The target is a bacterial protein containing a DtxR-type helix-turn-helix domain. Its site consists of two helical stretches and their neighbouring loops, where nonpolar side chains lie among charged ones.

The target sequence is: MKKMSVLTQSKEDYLEAILVISLEKKWVRVSDLADYLGVKMSSVATGIRFLAENGLVNHEKYGYIELTREGIRVAKQVYARHKTLYKFLHDFLGLSEPVAWRDACRMEHVLDAKTMKRLLKFLEFIETCPEGEPLWLSNFHSFLKTGKRPEPCLRREK

The starting design, a helical minibinder of 63 residues, is: MSRRERRRIRMEGLSWLAFAIVMFDLDDSEEIDEVFDVIDEAESIEEAKEYFDELIERLRAEQ

Structure prediction before any mutation:
Amino acid sequence: MKKMSVLTQSKEDYLEAILVISLEKKWVRVSDLADYLGVKMSSVATGIRFLAENGLVNHEKYGYIELTREGIRVAKQVYARHKTLYKFLHDFLGLSEPVAWRDACRMEHVLDAKTMKRLLKFLEFIETCPEGEPLWLSNFHSFLKTGKRPEPCLRREK
Amino acid sequence: MSRRERRRIRMEGLSWLAFAIVMFDLDDSEEIDEVFDVIDEAESIEEAKEYFDELIERLRAEQ
Repeated sequence: MKKMSVLTQSKEDYLEAILVISLEKKWVRVSDLADYLGVKMSSVATGIRFLAENGLVNHEKYGYIELTREGIRVAKQVYARHKTLYKFLHDFLGLSEPVAWRDACRMEHVLDAKTMKRLLKFLEFIETCPEGEPLWLSNFHSFLKTGKRPEPCLRREK
Repeated sequence: MSRRERRRIRMEGLSWLAFAIVMFDLDDSEEIDEVFDVIDEAESIEEAKEYFDELIERLRAEQ
């Protein structure tokens, strides 16, 4: 039974944010989250209280925010999804870092779970190619730049 | 040990765990559980740090 399936996407974003902020700050506060997410501190405080009640964080009033064991598990899953979408948008579609990160966040909130799963499998398939980056991907990047199919795409016999 | 030092070990350990997850793609649920056990049971921050240094060294070698 997966209780995390009942979390709103904004609550999952809080867990991911705590994970990422922890790379730079050992003592995470509500204000750090508010600054990182660009939202009001009152909204963050309410969200953190909800997460604490569900066993995903520990937060003493006026204290620091700690991910629990289950909170880490959820945060890792959210981060992995966000990172994969970012990689698709940035590395494969050639979008800039700020655009790819922003749109990865948006897509994560709106995509059907089946769509996400297929995208992850597609990326896995590409990344496990024994010969490295596929030629078709390099050709696609050239096509984005020039608007023309590169010569190496000529294996269309008949 | 003092409550303050236990809390310090926890905060430092969670920061180190976040680093392992984000920078080294630590994804093994059993290993993450072991990290939490170390954080909860370490008798000093030096003991916890030694564990995490070994963990990071191993993860780095796997990349």

All structures and binding outcomes described here are computed rather than measured. At the outset, the binder's first helix lies against target Leu19, Leu23, Trp27 and Ile72, while its second presents acidic side chains to target Arg69. Each round makes one or more replacements in the incumbent, the best binder so far, and is judged against it.

The first round combines p.Val22Ile and p.Glu50Ala. Binder Val22, in the first helix, touches target Leu19, Leu23 and Tyr79; Glu50, in the binder's third helix, has no stable contact. The variant is classified as affinity-enhancing in the prediction and becomes the incumbent. Isoleucine keeps all three partners and adds target Val20. Its extra carbon probably fills this nonpolar patch better, although neither replacement is tested alone.

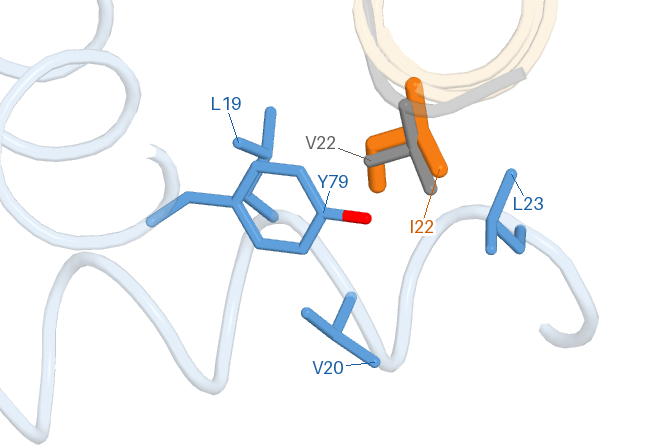
The replacement p.Val22Ile beside target Leu19, Val20, Leu23 and Tyr79, with the old side chain in gray, the new in orange and target residues in blue. Each close-up shows one of several predicted models, with close polar atoms joined by dashes; only those that persist from model to model count as bonds in the text.

Round two pairs p.Ser15Asp with p.Glu34Arg. Binder Ser15, in the first helix, hydrogen-bonds to the backbone of target Ser22 and touches target Lys26, while the second-helix glutamate has no regular partner. After these replacements, predicted affinity is much lower. No reliable pose emerges, but aspartate may be at fault, since its charged side chain cannot donate a hydrogen bond as serine can.

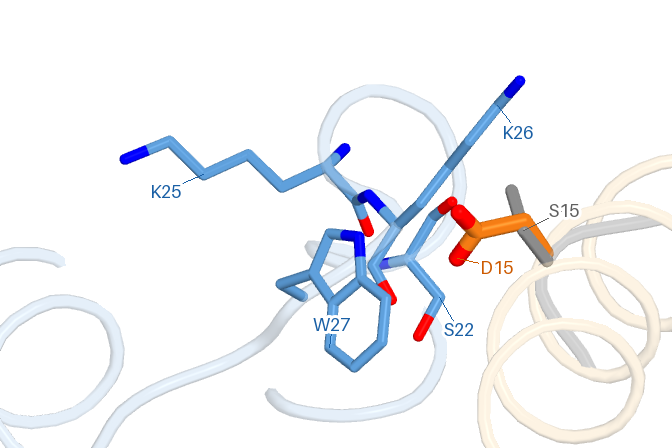
The replacement p.Ser15Asp, overlaid on the incumbent's pose, with target Ser22, Lys25, Lys26 and Trp27.

Round three introduces p.Arg8Glu, p.Met11Ala and p.Ser29Asn. In the binder's first helix, Arg8 grazes target Trp27 and Met11 rests on target Trp27 and Glu66; in its second, Ser29 makes no lasting contact. Following these replacements, the binder is expected to bind more tightly, and all three are kept. The glutamate forms a salt bridge with target Lys26, the alanine sits against target Lys26 and Trp27, and the asparagine hydrogen-bonds to target Lys76. Binder Ser15 no longer touches target Lys26. Reversing a positive charge near a lysine plausibly helps, but the credit cannot be apportioned.

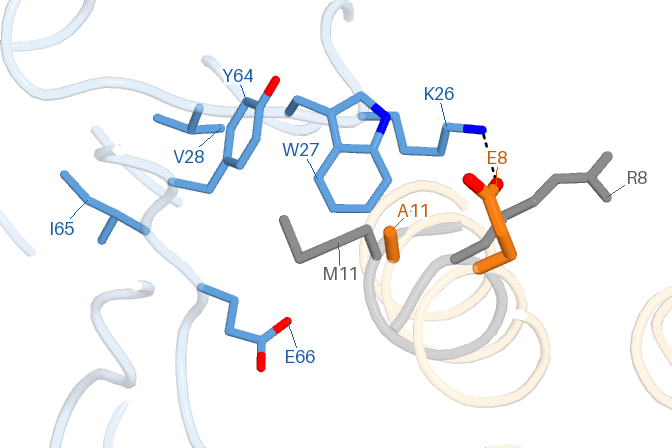
The replacements p.Met11Ala and p.Arg8Glu with target Lys26, Trp27 and Glu66.

Round four tests p.Phe36Met in the second helix, where the ring covers target Thr68, Arg69 and Ile72. The computed result for binding is approximate parity, and the incumbent stays. Methionine loses the threonine but keeps the other two partners, which apparently suffices in this background.

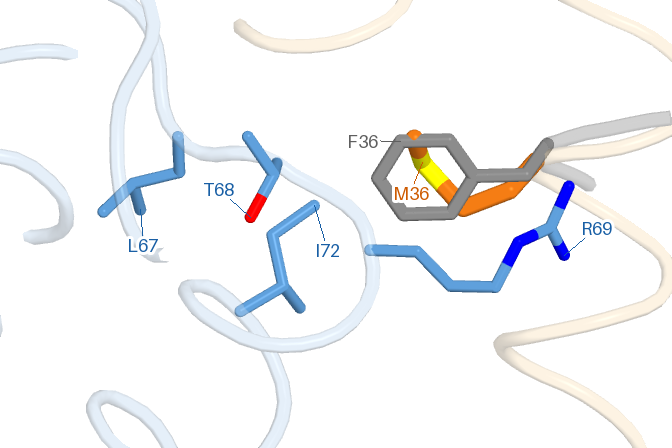
The replacement p.Phe36Met with target Leu67, Thr68, Arg69 and Ile72.

Round five brings p.Arg10His and p.Leu17Phe to the first helix and p.Asp37Tyr to the second. The arginine forms a salt bridge with target Glu66, the leucine touches target Ile72, and the aspartate pairs with target Arg69. For this combination, the prediction is looser binding. Histidine and phenylalanine keep the same neighbours, but both salt bridges vanish. The first helix also seems to shift: binder Leu14 and Ala18 find new partners, while binder Ser15 loses its hydrogen bond and binder Ile22 leaves target Leu19. Either the lost charges or the altered packing could be responsible.

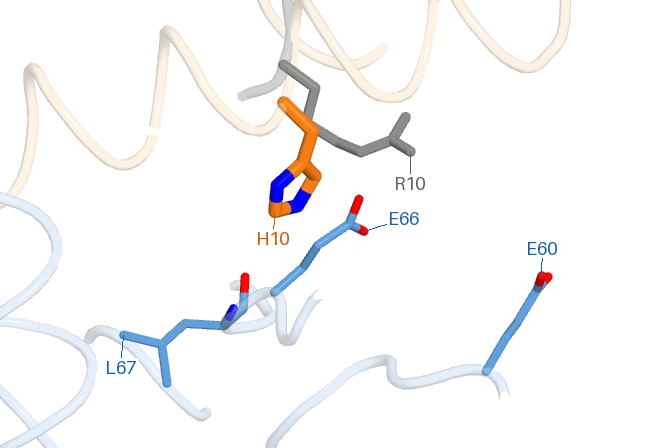
The replacement p.Arg10His with target Glu60, Glu66 and Leu67.

Round six comprises p.Asp25Asn, p.Asp27Tyr and p.Asn29Tyr. In the binder's first connecting loop, Asp25 pairs with target Lys83 and the Asp27 backbone hydrogen-bonds to target Lys76, as does nearby binder Asn29. The computed classification is strongly affinity-reducing. The variant cannot be placed with confidence; removing two acids and adding two bulky rings may suit this basic edge of the site poorly.

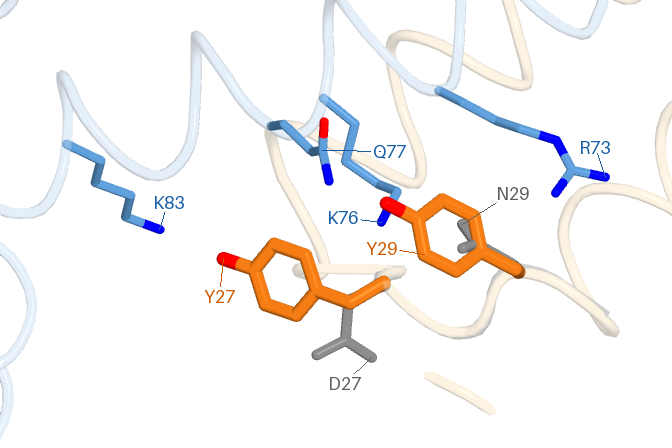
The replacements p.Asn29Tyr and p.Asp27Tyr, overlaid on the incumbent's pose, with target Arg73, Lys76, Gln77 and Lys83.

Round seven alters the first helix with p.Arg7Tyr, p.Leu14Met and p.Met23Gln. The arginine brushes target Trp27 and Glu60, the leucine lies against target Glu66, and the methionine just reaches target Leu23. After the three replacements, modelled affinity is far lower. There is no dependable complex, so contacts cannot identify the cause.

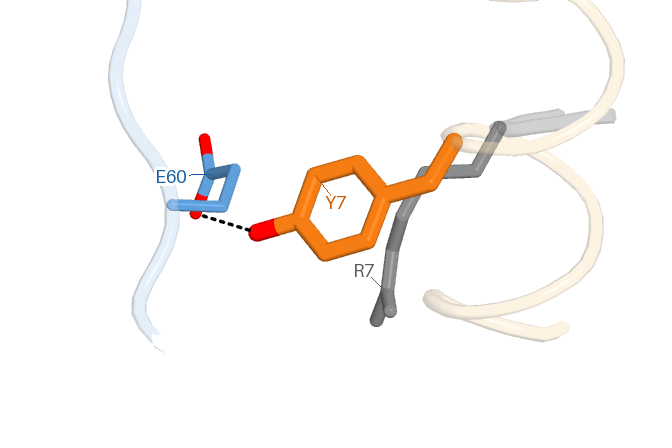
The replacement p.Arg7Tyr with target Glu60.

Round eight makes the single replacement p.Leu17Asp, at a first-helix leucine resting on target Ile72. Following it, the binder is predicted to bind much less tightly, and its position on the target becomes uncertain. The likely reason is that a carboxylate pressed against isoleucine must shed water without gaining a polar partner.

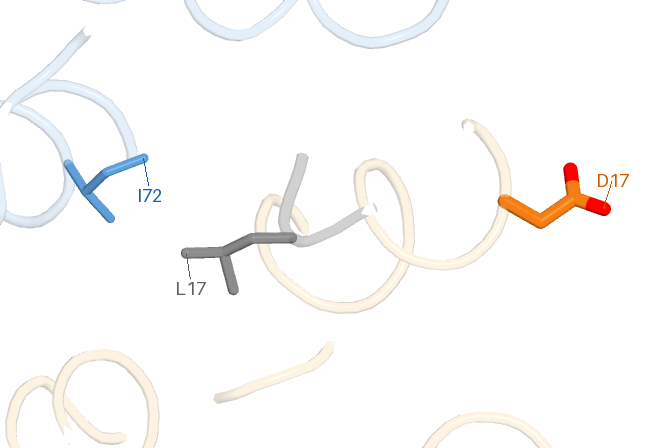
The replacement p.Leu17Asp, overlaid on the incumbent's pose, with target Ile72.

Round nine examines p.Ser15Gln, where the serine hydrogen-bonds to the backbone of target Ser22. The result is a predicted gain in binding, and the variant becomes the incumbent. Glutamine preserves that bond and restores contact with target Lys26. It reaches further than serine and, unlike aspartate, can donate a hydrogen bond, which may explain the preference.

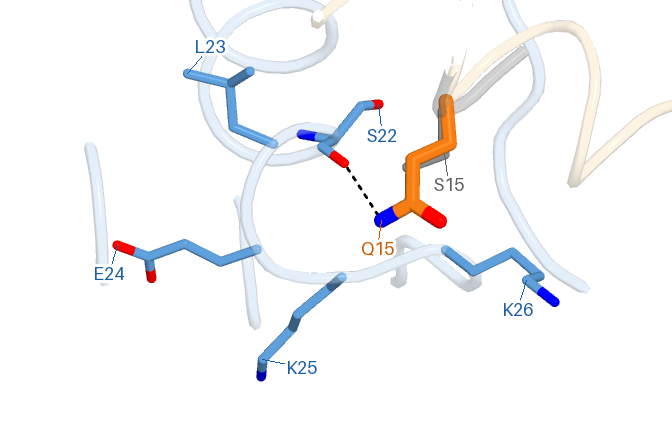
The replacement p.Ser15Gln with target Ser22 through Lys26.

Round ten applies p.Asp37Asn to a second-helix acid paired with target Arg69. As for binding, the variant is expected to behave much like the incumbent, which is retained. The neutral amide only grazes the arginine. This salt bridge therefore seems dispensable, perhaps because binder Asp33 engages the same residue.

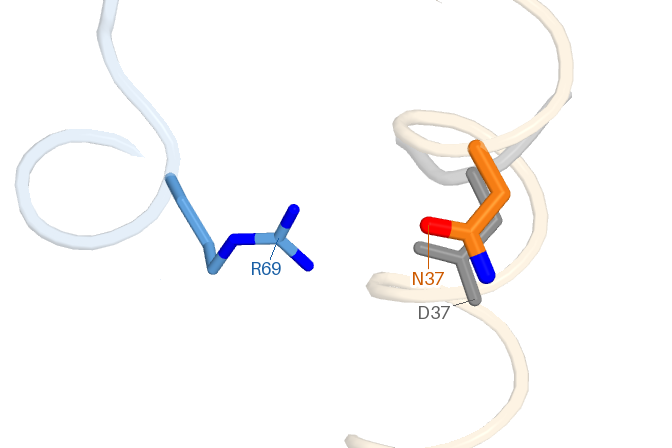
The replacement p.Asp37Asn with target Arg69.

Round eleven tests p.Asp27Ile in the loop, where the aspartate now makes only marginal contact with target Lys76. The prediction classes it as affinity-enhancing, and it is carried forward. Isoleucine touches that lysine just as lightly, but binder Asn29 gains contact with target Arg73 and binder Ile32 leaves target Lys76. Direct contacts do not explain the gain; the start of the second helix may settle differently.

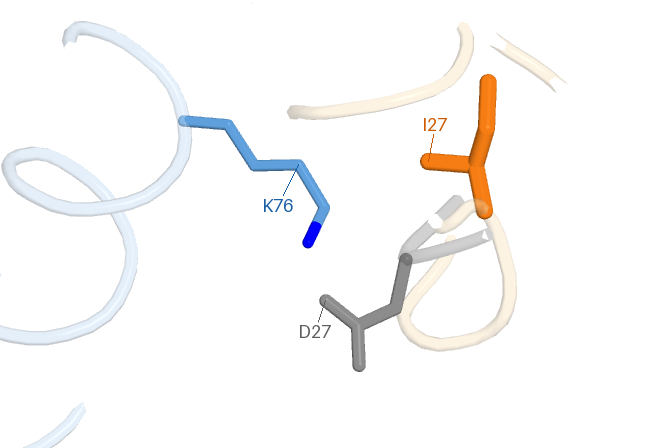
The replacement p.Asp27Ile with target Lys76.

Round twelve joins p.Arg10Thr to p.Phe36Met. The arginine lies against target Glu66 in a salt bridge, and the phenylalanine covers target Thr68, Arg69 and Ile72. After both replacements, computed affinity is much lower, and no trustworthy pose is found. Weakening the hold of two helices at once may be more than the interface tolerates.

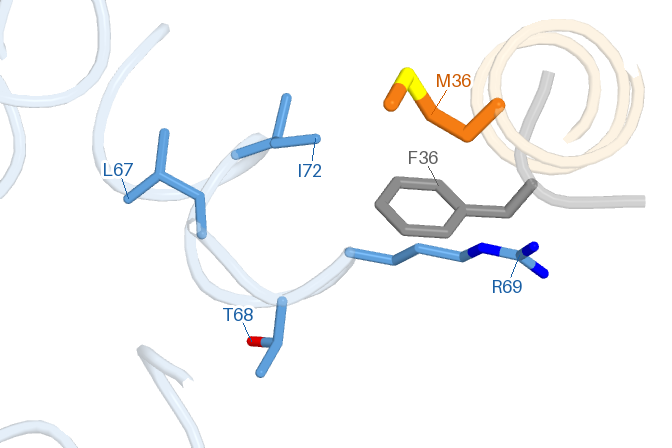
The replacement p.Phe36Met beside target Leu67, Thr68, Arg69 and Ile72.

Round thirteen isolates p.Phe36Met, with the ring starting from those same three contacts. Following this replacement, the binder is expected to bind less tightly. Methionine again loses target Thr68, although binder Ile32 regains target Lys76 and binder Asp40 pairs with target Arg69. Given the parity in round four, the value of the broader aromatic surface appears to depend on the surrounding sequence.

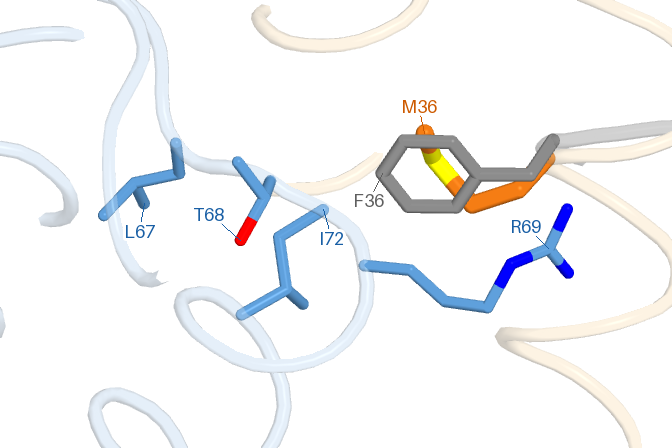
The replacement p.Phe36Met alone, with target Leu67, Thr68, Arg69 and Ile72.

Round fourteen places p.Glu43Arg in a binder loop, at a residue with no persistent target contact. Modelled binding is roughly level with the incumbent, which stays. Arginine finds no partner either, so the charge reversal is probably too remote to matter.

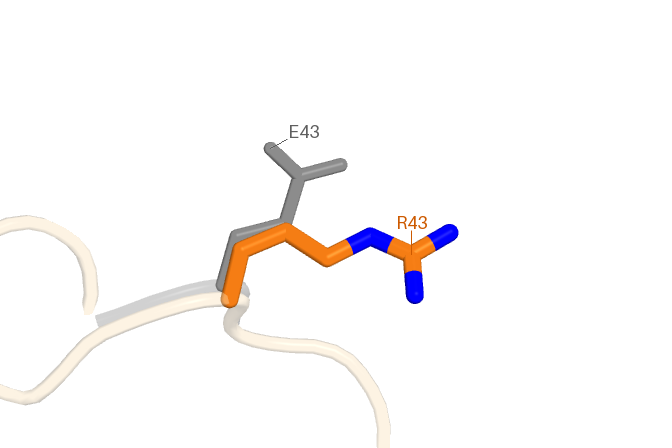
The replacement p.Glu43Arg, with no target residue near enough to draw.

Round fifteen combines p.Ala11Ser, p.Asp28Tyr and p.Asp33Gly. Binder Ala11 sits against target Lys26 and Trp27, binder Asp28 skims target Lys76 from the loop, and binder Asp33 forms salt bridges from the second helix to target Arg69 and Arg73. For this set, far looser binding is predicted. Serine keeps its neighbours and adds a hydrogen bond to the backbone of target Lys26, and tyrosine remains peripheral, but glycine forfeits both salt bridges. Since glycine also tends to destabilise helices, it is the likeliest cause, though it is not tested alone.

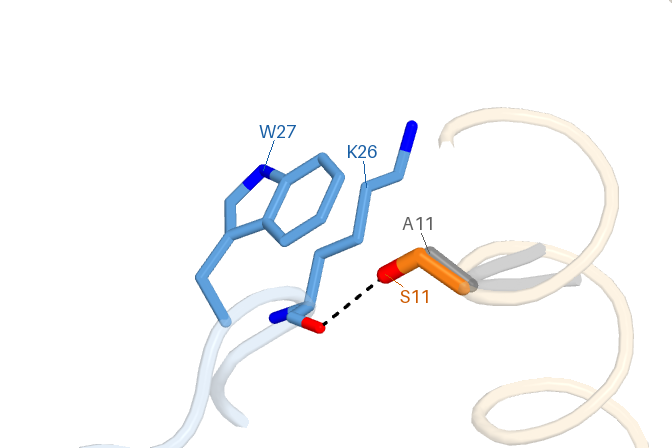
The replacement p.Ala11Ser with target Lys26 and Trp27.

Round sixteen makes p.Arg4Glu, p.Arg10Thr and p.Phe19Tyr in the first helix. Binder Arg4 has no stable partner, binder Arg10 pairs with target Glu66, and binder Phe19 rests on target Leu23. The predicted classification is about affinity-neutral, and none is kept. Glutamate stays clear of the target, tyrosine preserves the ring contact, and threonine scarcely reaches target Glu66. That salt bridge thus seems expendable here, unless the other replacements compensate; the large loss in round twelve may reflect giving it up together with binder Phe36.

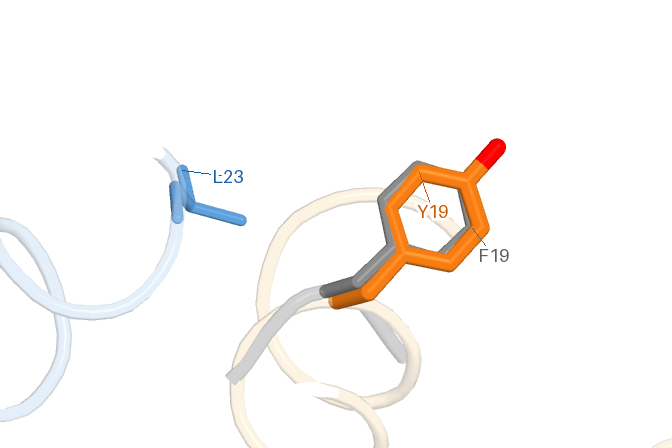
The replacement p.Phe19Tyr with target Leu23.

Round seventeen tests p.Glu54Arg, at a third-helix residue without a regular target partner. After the replacement, predicted affinity is about the same, and the incumbent is unchanged. Arginine likewise makes no lasting contact, consistent with a position outside the interface.

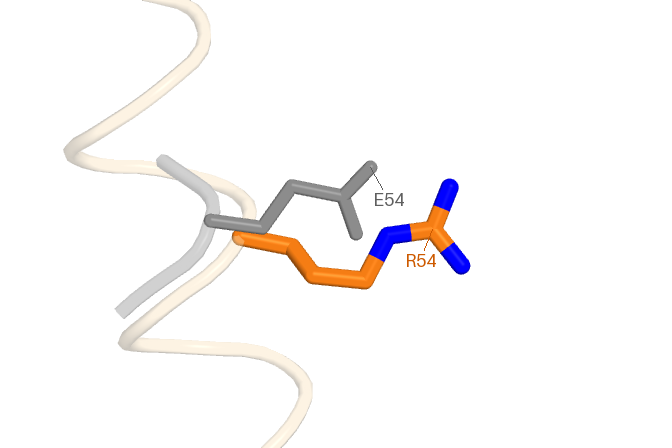
The replacement p.Glu54Arg, with no target residue near enough to draw.

The best design overall is the incumbent from round eleven, which is predicted to bind far better than the starting design. It carries p.Arg8Glu, p.Met11Ala, p.Ser15Gln, p.Val22Ile, p.Asp27Ile, p.Ser29Asn and p.Glu50Ala, and its interface is modelled with confidence.

Its sequence is: MSRRERREIRAEGLQWLAFAIIMFDLIDNEEIDEVFDVIDEAESIEEAKAYFDELIERLRAEQ

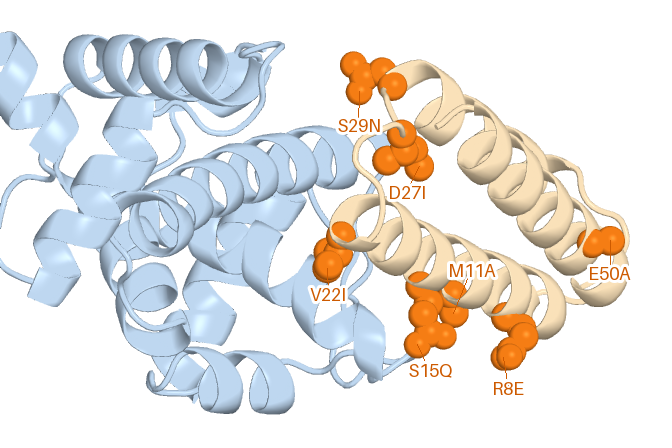
The whole final complex, with the target in pale blue, the binder in pale orange and side chains that differ from the start as orange spheres.

For this target, the predictions favor a nonpolar centre bordered by complementary polar groups. In the centre, binder Ile22 meets target Leu19, Val20, Leu23 and Tyr79, supported by binder Ala18, Phe19 and Ile21, while binder Leu14, Leu17, Ile32 and the aromatic Phe36 gather around target Ile72. On one border, they favor glutamine at binder position 15 to bond with the backbone of target Ser22, and an acid at 8 with alanine at 11 beside target Lys26, the latter two adopted jointly with asparagine at 29. On the other, they favor isoleucine at binder position 27 and, by inference, an acid at 33 facing target Arg69 and Arg73.

The predictions argue most clearly against aspartate at binder position 17, and against methionine at 36, which is neutral at best. With less certainty, because the replacements come in groups, they disfavor aspartate at 15, glycine at 33 and tyrosines at 27 and 29. The binder's charges at 37, 43 and 54 can each be changed with little effect on predicted affinity.